A binder for YcfA, a predicted bacterial RNA-binding protein of the HicA-like mRNA interferase family, faces a surface of mixed chemistry. Greasy side chains lie among acidic and basic ones, on both helices and loops, and covering them means displacing water from groups that may need a new partner. The binder here is a nanobody of 121 residues. The structures are computed, and every reported effect rests on how a predictive model rates the interface, with nothing measured.

Target sequence: MRLPHEDTCPYRWDTMPDMKVKEFISLLERDGWIQVRQKGSHRQFRHPTKPGTVTVAGKPSADIPPGTLASALKQAGLTLGE

Starting nanobody: EVQLVESGGGVVQPGRSLRLSCAASGFTDDFYYYHWVRQAPGKGLEWIGNIFDDDSTDYNPSLKSLVTISRDDSTNTLYLQMNSLRAEDTAIYYCARLSLDTSTGKLYLYWGKGTLVTVSS

The predicted pose of the binder on its target:
Amino acid sequence: MRLPHEDTCPYRWDTMPDMKVKEFISLLERDGWIQVRQKGSHRQFRHPTKPGTVTVAGKPSADIPPGTLASALKQAGLTLGE
Amino acid sequence: EVQLVESGGGVVQPGRSLRLSCAASGFTDDFYYYHWVRQAPGKGLEWIGNIFDDDSTDYNPSLKSLVTISRDDSTNTLYLQMNSLRAEDTAIYYCARLSLDTSTGKLYLYWGKGTLVTVSS
């Protein structure tokens, strides 16, 4: 079955508006990451059972560049579902 | 199984107000938030704003004075209130839901089918 006119249908992640720093911090916190340090606009997060540290830069209202977001998701062990 | 359905679109006169709805069904995820997005004929997507599960909101600065996003938990429905409509607000309006499955760490993006708003005298 054909979806609504595919030229106008925003089904893909790459058509999504940029994620803001505030949104990504919310995702981290809901996944169990805890902010352990902040220096200026740089926040560091650790997770009780996941390895490593995730650093989030920028004020909450700022957009995260797409490449930076992809790297940050990977660092957090978060993946895009289908 | 999961579904987002926008409604409330139609033809309205300039200067009028309109409220769109987005009904969500079938979702069981642990964390989510919604966006409203629109696409005018021949244009790219324009982000309108978002609302989190604690009802906090953020808006596109260029639209902030004209729109309000709200939700009703009891009916799993998201709303977009638009005021002082202009011809340039003619667009297909979509709701989108970003969901996090905390057990797998997977993020999902769901889109509704869209509802057309035409602002015309």

Residues are numbered sequentially along each chain, without an antibody numbering scheme. Each variant makes one substitution in the reference, the best design so far, which is initially the starting nanobody.

The first variant has glutamine in place of Leu107, a CDR3 residue that rests against the target's Trp13, Leu27 and Leu80 and forms backbone hydrogen bonds with Thr79 and Gly81. Next to the reference, this variant is predicted to bind far worse. It yields no reliable pose, but a polar amide is probably a poor match for three hydrophobic neighbours.

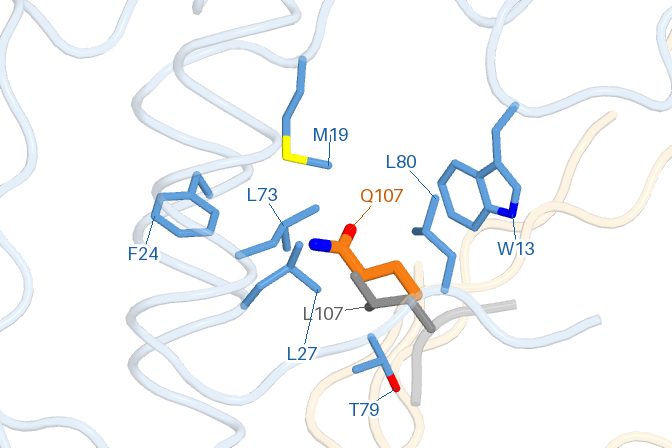
Glutamine (orange) in place of Leu107 (gray), laid onto the reference pose, with target residues including Trp13, Leu27 and Leu80 in blue. Here and below, any dashes link polar atoms that lie close in one sampled model; only those that persist from model to model count as bonds in the text.

Also in CDR3, Leu100 lies against the target's Arg30 and Asp31. The computed effect of isoleucine in place of Leu100 on binding is strongly negative. The complex is too uncertain to read contacts from. Since the two side chains are isomers, shape is the likely issue: isoleucine branches closer to the backbone.

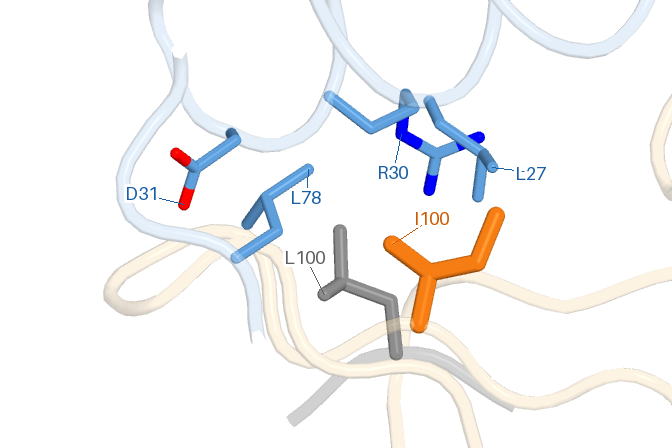
Isoleucine in place of Leu100, laid onto the reference pose, near target Leu27, Arg30, Asp31 and Leu78.

Asp58 in CDR2 forms a salt bridge with the target's Lys22. The binder with glycine in place of Asp58 is predicted to be a hit comparable to the reference, and is not carried forward. Glycine makes no lasting target contact, which suggests that this bridge adds little, as is common when water competes for both charges.

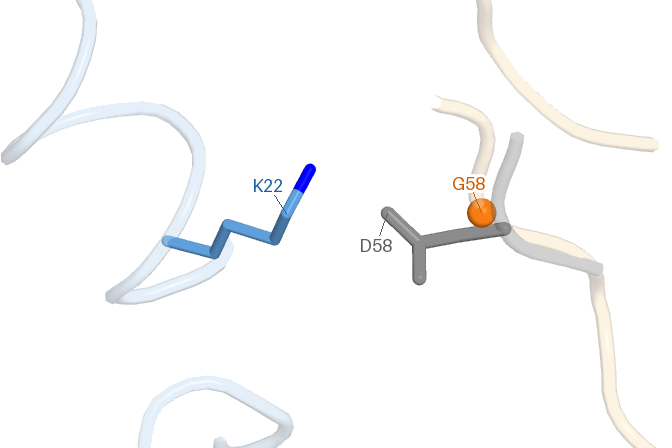
Glycine in place of Asp58, with target Lys22.

Leu109 in CDR3 touches the target's Trp13 and Met16. Methionine in its place likely makes the nanobody a looser binder than the reference. No dependable pose emerges. Methionine is also hydrophobic, but its more flexible chain may cost more to hold still.

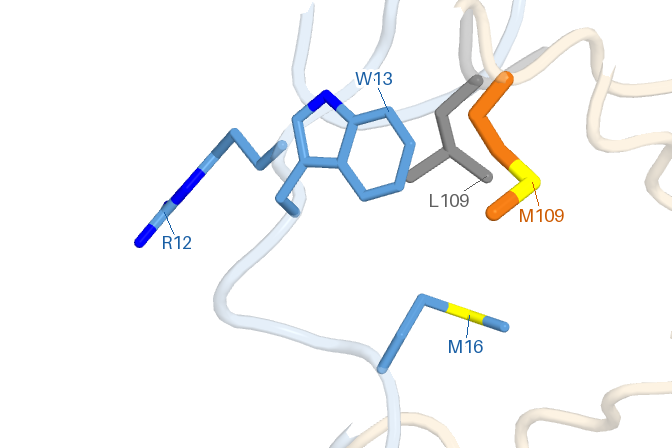
Methionine in place of Leu109, with target Arg12, Trp13 and Met16.

Gly105 in CDR3 shares a backbone hydrogen bond with the target's Thr79. With alanine in place of Gly105, modelled binding is worse. The binder's placement becomes uncertain, so the cause is unclear, though the added methyl may take up room without finding a suitable partner.

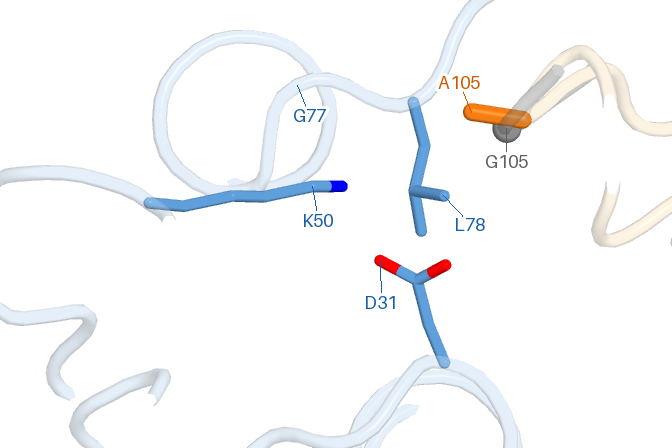
Alanine in place of Gly105, with target Asp31, Lys50, Gly77 and Leu78.

The next variant has serine in place of Leu98, a CDR3 side chain nestled against the target's Trp13 and Leu27. Predicted affinity worsens sharply, and there is no trustworthy pose. Small, polar serine presumably leaves this hydrophobic patch poorly covered.

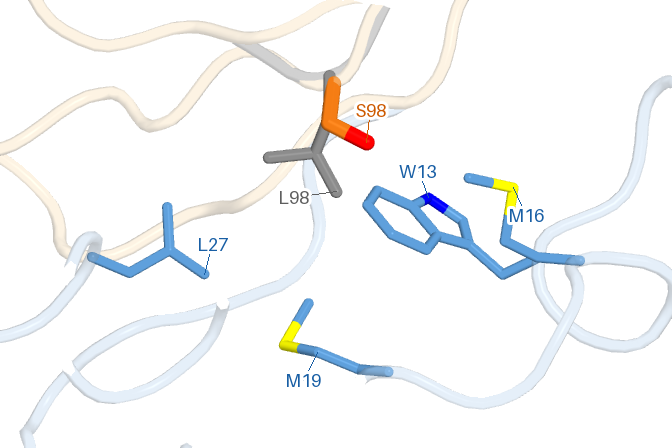
Serine in place of Leu98, laid onto the reference pose, near target Trp13, Met16, Met19 and Leu27.

In CDR1, Tyr33 leans on the target's Glu23 and hydrogen-bonds to it. Next to the reference, the variant with lysine in place of Tyr33 is predicted to bind far better, and it becomes the new reference. Lysine still lies against Glu23 but now forms a salt bridge with it, so a full positive charge probably suits this acidic spot on the helix better than a neutral hydroxyl.

The pose also shifts. The binder's Asp54 and Asp58 gain salt bridges to the target's Lys22 and Lys20, respectively, and its His35 reaches target Pro17, while its Trp47 loses touch with Lys20. Some of the benefit may come from this wider rearrangement.

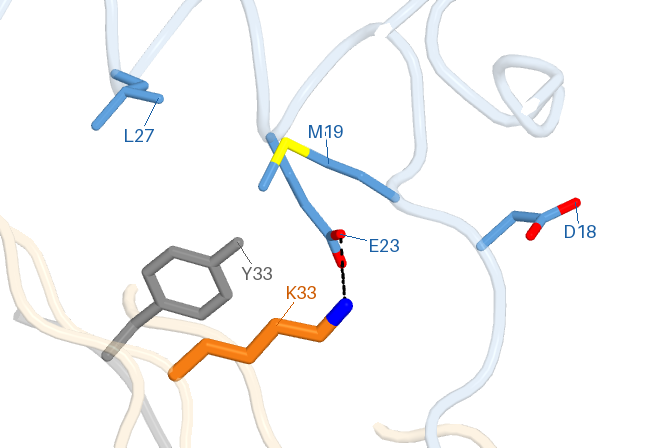
Lysine in place of Tyr33, with target Asp18, Met19, Glu23 and Leu27.

With Lys33 carried forward, proline is tried in place of Gly105, whose backbone still bonds to the target's Thr79. The computed effect on binding is negative. Proline touches target Leu78, but the bond to Thr79 is gone. Its ring restricts the backbone and removes the amide hydrogen, either of which could upset the pairing of the two chains.

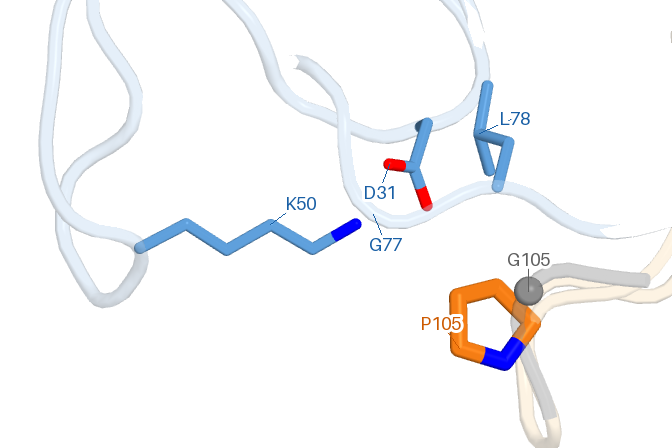
Proline in place of Gly105, with target Asp31, Lys50, Gly77 and Leu78.

His35 in CDR1 sits against the target's Met16 and Pro17. The binder with glutamine in place of His35 is predicted to be a much weaker hit than the reference. It cannot be placed with confidence. Glutamine can mimic some of histidine's hydrogen bonding, so the flat ring may be what is missed.

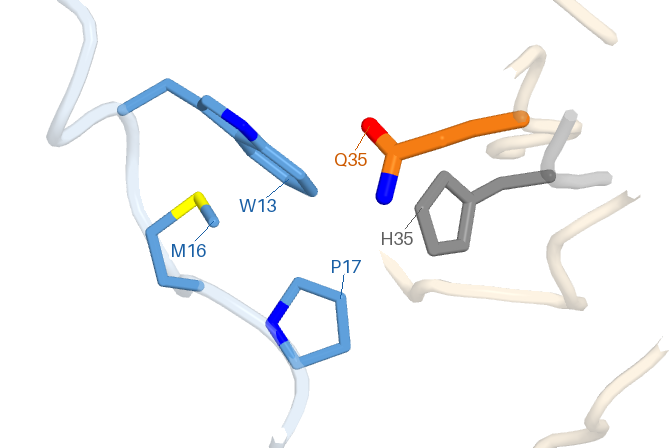
Glutamine in place of His35, with target Trp13, Met16 and Pro17.

Tyr110 in CDR3 has no consistent target contact in the reference. Lysine in its place likely makes the nanobody a far looser binder. No reliable pose results, and the contacts do not explain the loss. One possibility is that the tyrosine supports the shape of CDR3.

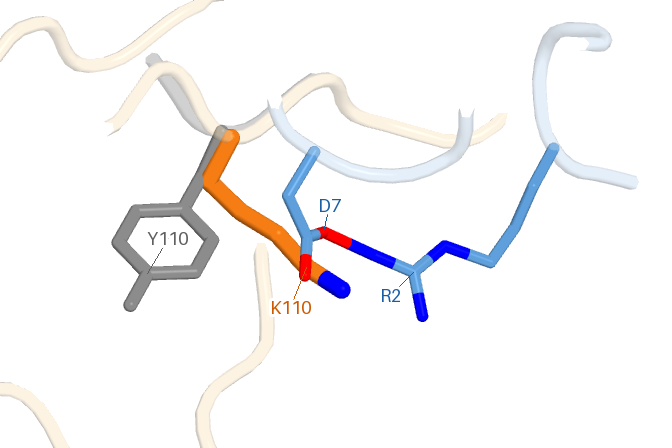
Lysine in place of Tyr110, laid onto the reference pose, near target Arg2 and Asp7.

The binder's Leu107 now touches the target's Leu27 and Leu80 and retains its backbone bonds to Thr79 and Gly81. With isoleucine in place of Leu107, predicted binding is far worse, and the pose is unresolved. Taken with the glutamine variant, this suggests that the position needs leucine's shape as well as its hydrophobicity.

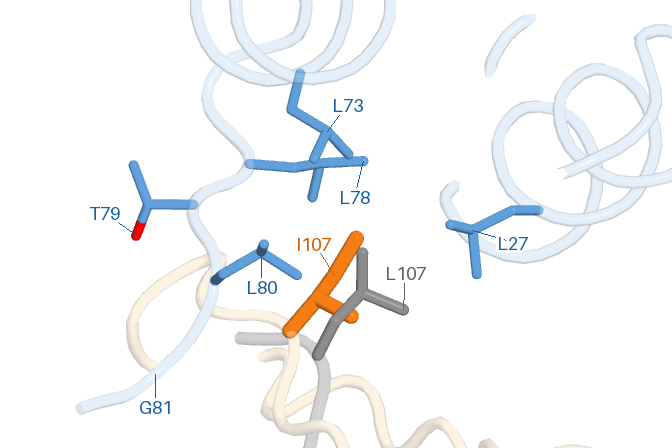
Isoleucine in place of Leu107, with target residues including Leu27, Thr79, Leu80 and Gly81.

Another variant has leucine in place of Phe31, a CDR1 residue that only grazes the target's Arg30 in this reference. Computed affinity falls steeply. There is no dependable pose, and so faint a contact does not account for so large an effect.

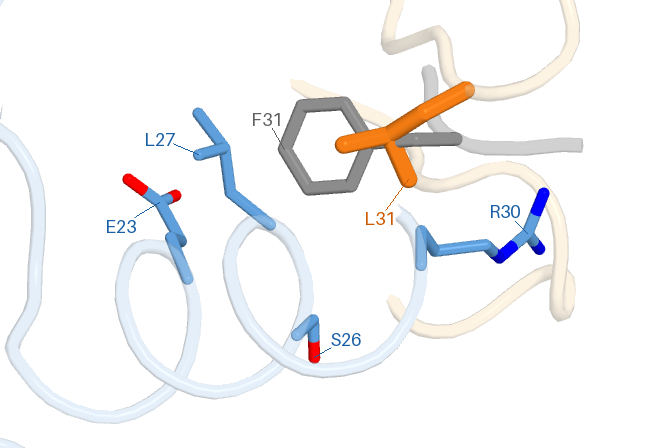
Leucine in place of Phe31, with target Glu23, Ser26, Leu27 and Arg30.

Serine is then tried in place of Gly105, the backbone partner of the target's Thr79. Next to the reference, this variant is predicted to bind better, and it becomes the reference, carrying both Lys33 and Ser105. Serine preserves the backbone bond and adds hydrogen bonds to the target's Asp31 and Lys50. Its hydroxyl probably earns its space by engaging these charged neighbours, which the side chains of alanine and proline cannot do.

Elsewhere, the binder's Leu45 meets target Pro10, and its Asp58 comes near the like charge of target Asp63. Its Leu107 and Trp111 lose their respective contacts with target Leu80 and Met16.

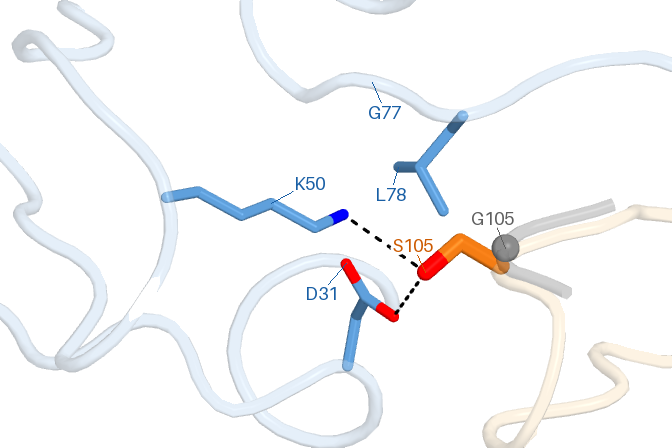
Serine in place of Gly105, with target Asp31, Lys50, Gly77 and Leu78.

Leucine in place of Phe31 is tried again in this reference, where the ring lies across the target's Ser26, Leu27 and Arg30. The predicted effect on binding is strongly negative. Leucine makes only a backbone hydrogen bond to Arg30. The binder regains its contacts with target Leu80 and Met16, and its Asp58 is no longer close to target Asp63, but this does not compensate. Large losses in two backgrounds suggest that the aromatic ring matters, whether by covering the helix or by shaping CDR1.

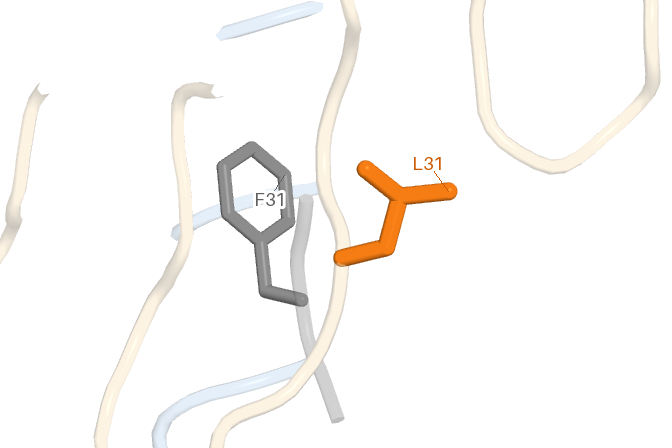
Leucine in place of Phe31, with the reference binder laid onto the new pose and no target residue near enough to draw.

Phe52 in CDR2 rests on the target's Glu23 and Ser26. The binder with tyrosine in place of Phe52 is modelled as a much weaker hit than the reference. Tyrosine keeps touching Glu23 and hydrogen-bonds to it, but leaves Ser26. The binder also loses the backbone bond from Asp30 to target Arg30 and the links from Asp54 and Ser56 to target Lys22. Accommodating one new hydroxyl appears to cost several existing interactions.

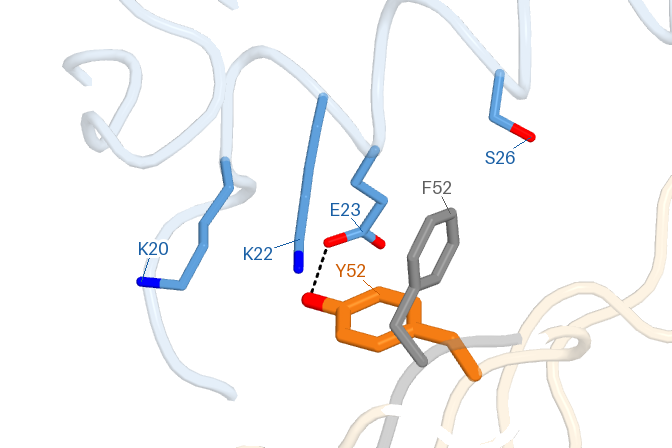
Tyrosine in place of Phe52, with target Lys20, Lys22, Glu23 and Ser26.

Its CDR2 neighbour Asp53 forms a salt bridge with the target's Arg30. With serine in place of Asp53, predicted binding is essentially unaffected, and the reference stays. Serine finds no steady partner and the pose shifts: binder Trp111 meets target Pro4, while binder Asp30 loses its bond to Arg30 and binder Leu45 leaves target Pro10. The bridge seems dispensable, or else the shift offsets its loss.

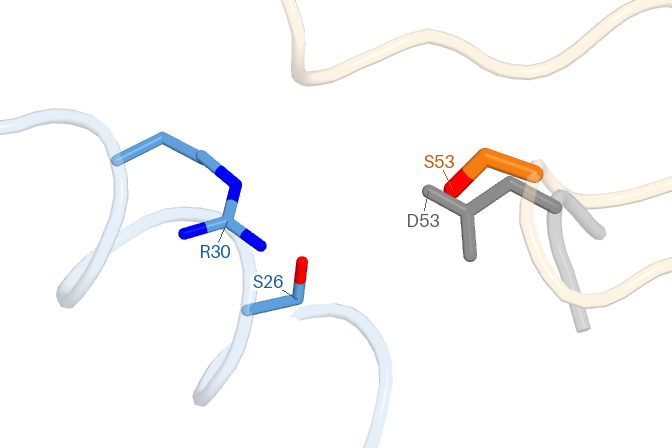
Serine in place of Asp53, with target Ser26 and Arg30.

Histidine in place of Phe52 offers a different ring to the target's Glu23 and Ser26, which the phenylalanine touches. It likely makes the nanobody a looser binder than the reference. Like tyrosine, histidine contacts and hydrogen-bonds to Glu23 but gives up Ser26, and here binder Asp58 also parts from target Asp63. Both variants suggest that a nonpolar ring spanning the two helix residues is worth more than an added hydrogen bond.

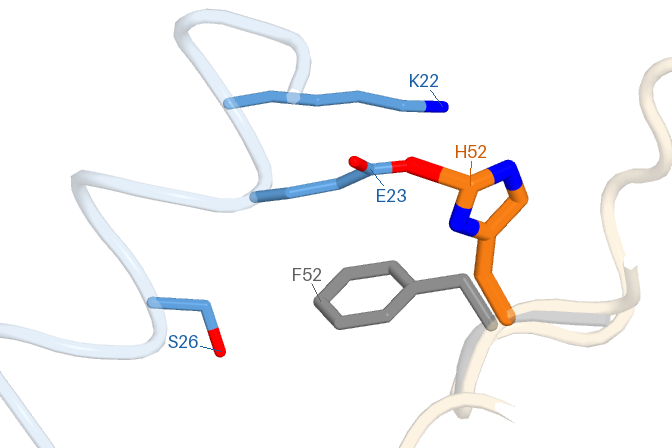
Histidine in place of Phe52, with target Lys22, Glu23 and Ser26.

The best design overall has lysine in place of Tyr33 and serine in place of Gly105. It is predicted to bind far better than the starting nanobody, with moderate confidence in the modelled interface.

Final nanobody: EVQLVESGGGVVQPGRSLRLSCAASGFTDDFYKYHWVRQAPGKGLEWIGNIFDDDSTDYNPSLKSLVTISRDDSTNTLYLQMNSLRAEDTAIYYCARLSLDTSTSKLYLYWGKGTLVTVSS

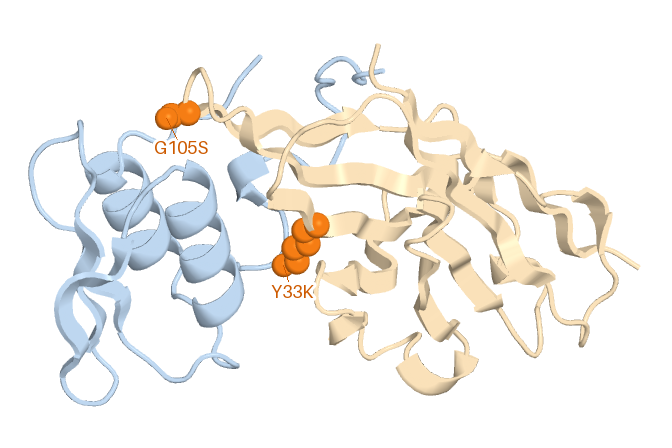
The whole final complex, with the target in pale blue, the binder in pale orange and the side chains of Lys33 and Ser105 as orange spheres.

For this target, the predictions favor a closely fitted hydrophobic CDR3. Leucines at binder positions 98, 100, 107 and 109 together cover the target's Trp13, Met16 and Leu27, while the backbone at 105 and 107 pairs with target Thr79 and Gly81. They favor phenylalanines at 31 and 52 against the helix bearing target Glu23, Ser26 and Arg30, and the retention of the binder's His35 and Tyr110, which in the final model touch target Met16 and Arg2, respectively.

Among polar groups, the predictions favor a positive charge at binder position 33, facing target Glu23, and a small hydroxyl side chain at 105, reaching target Asp31 and Lys50. The binder's Asp53 and Asp58 each appear replaceable in the background tested. The changes to avoid, on these predictions, are polar or differently shaped replacements for the CDR3 leucines, loss of the rings at 31, 35 or 110, a polar ring at 52, and alanine or proline at 105.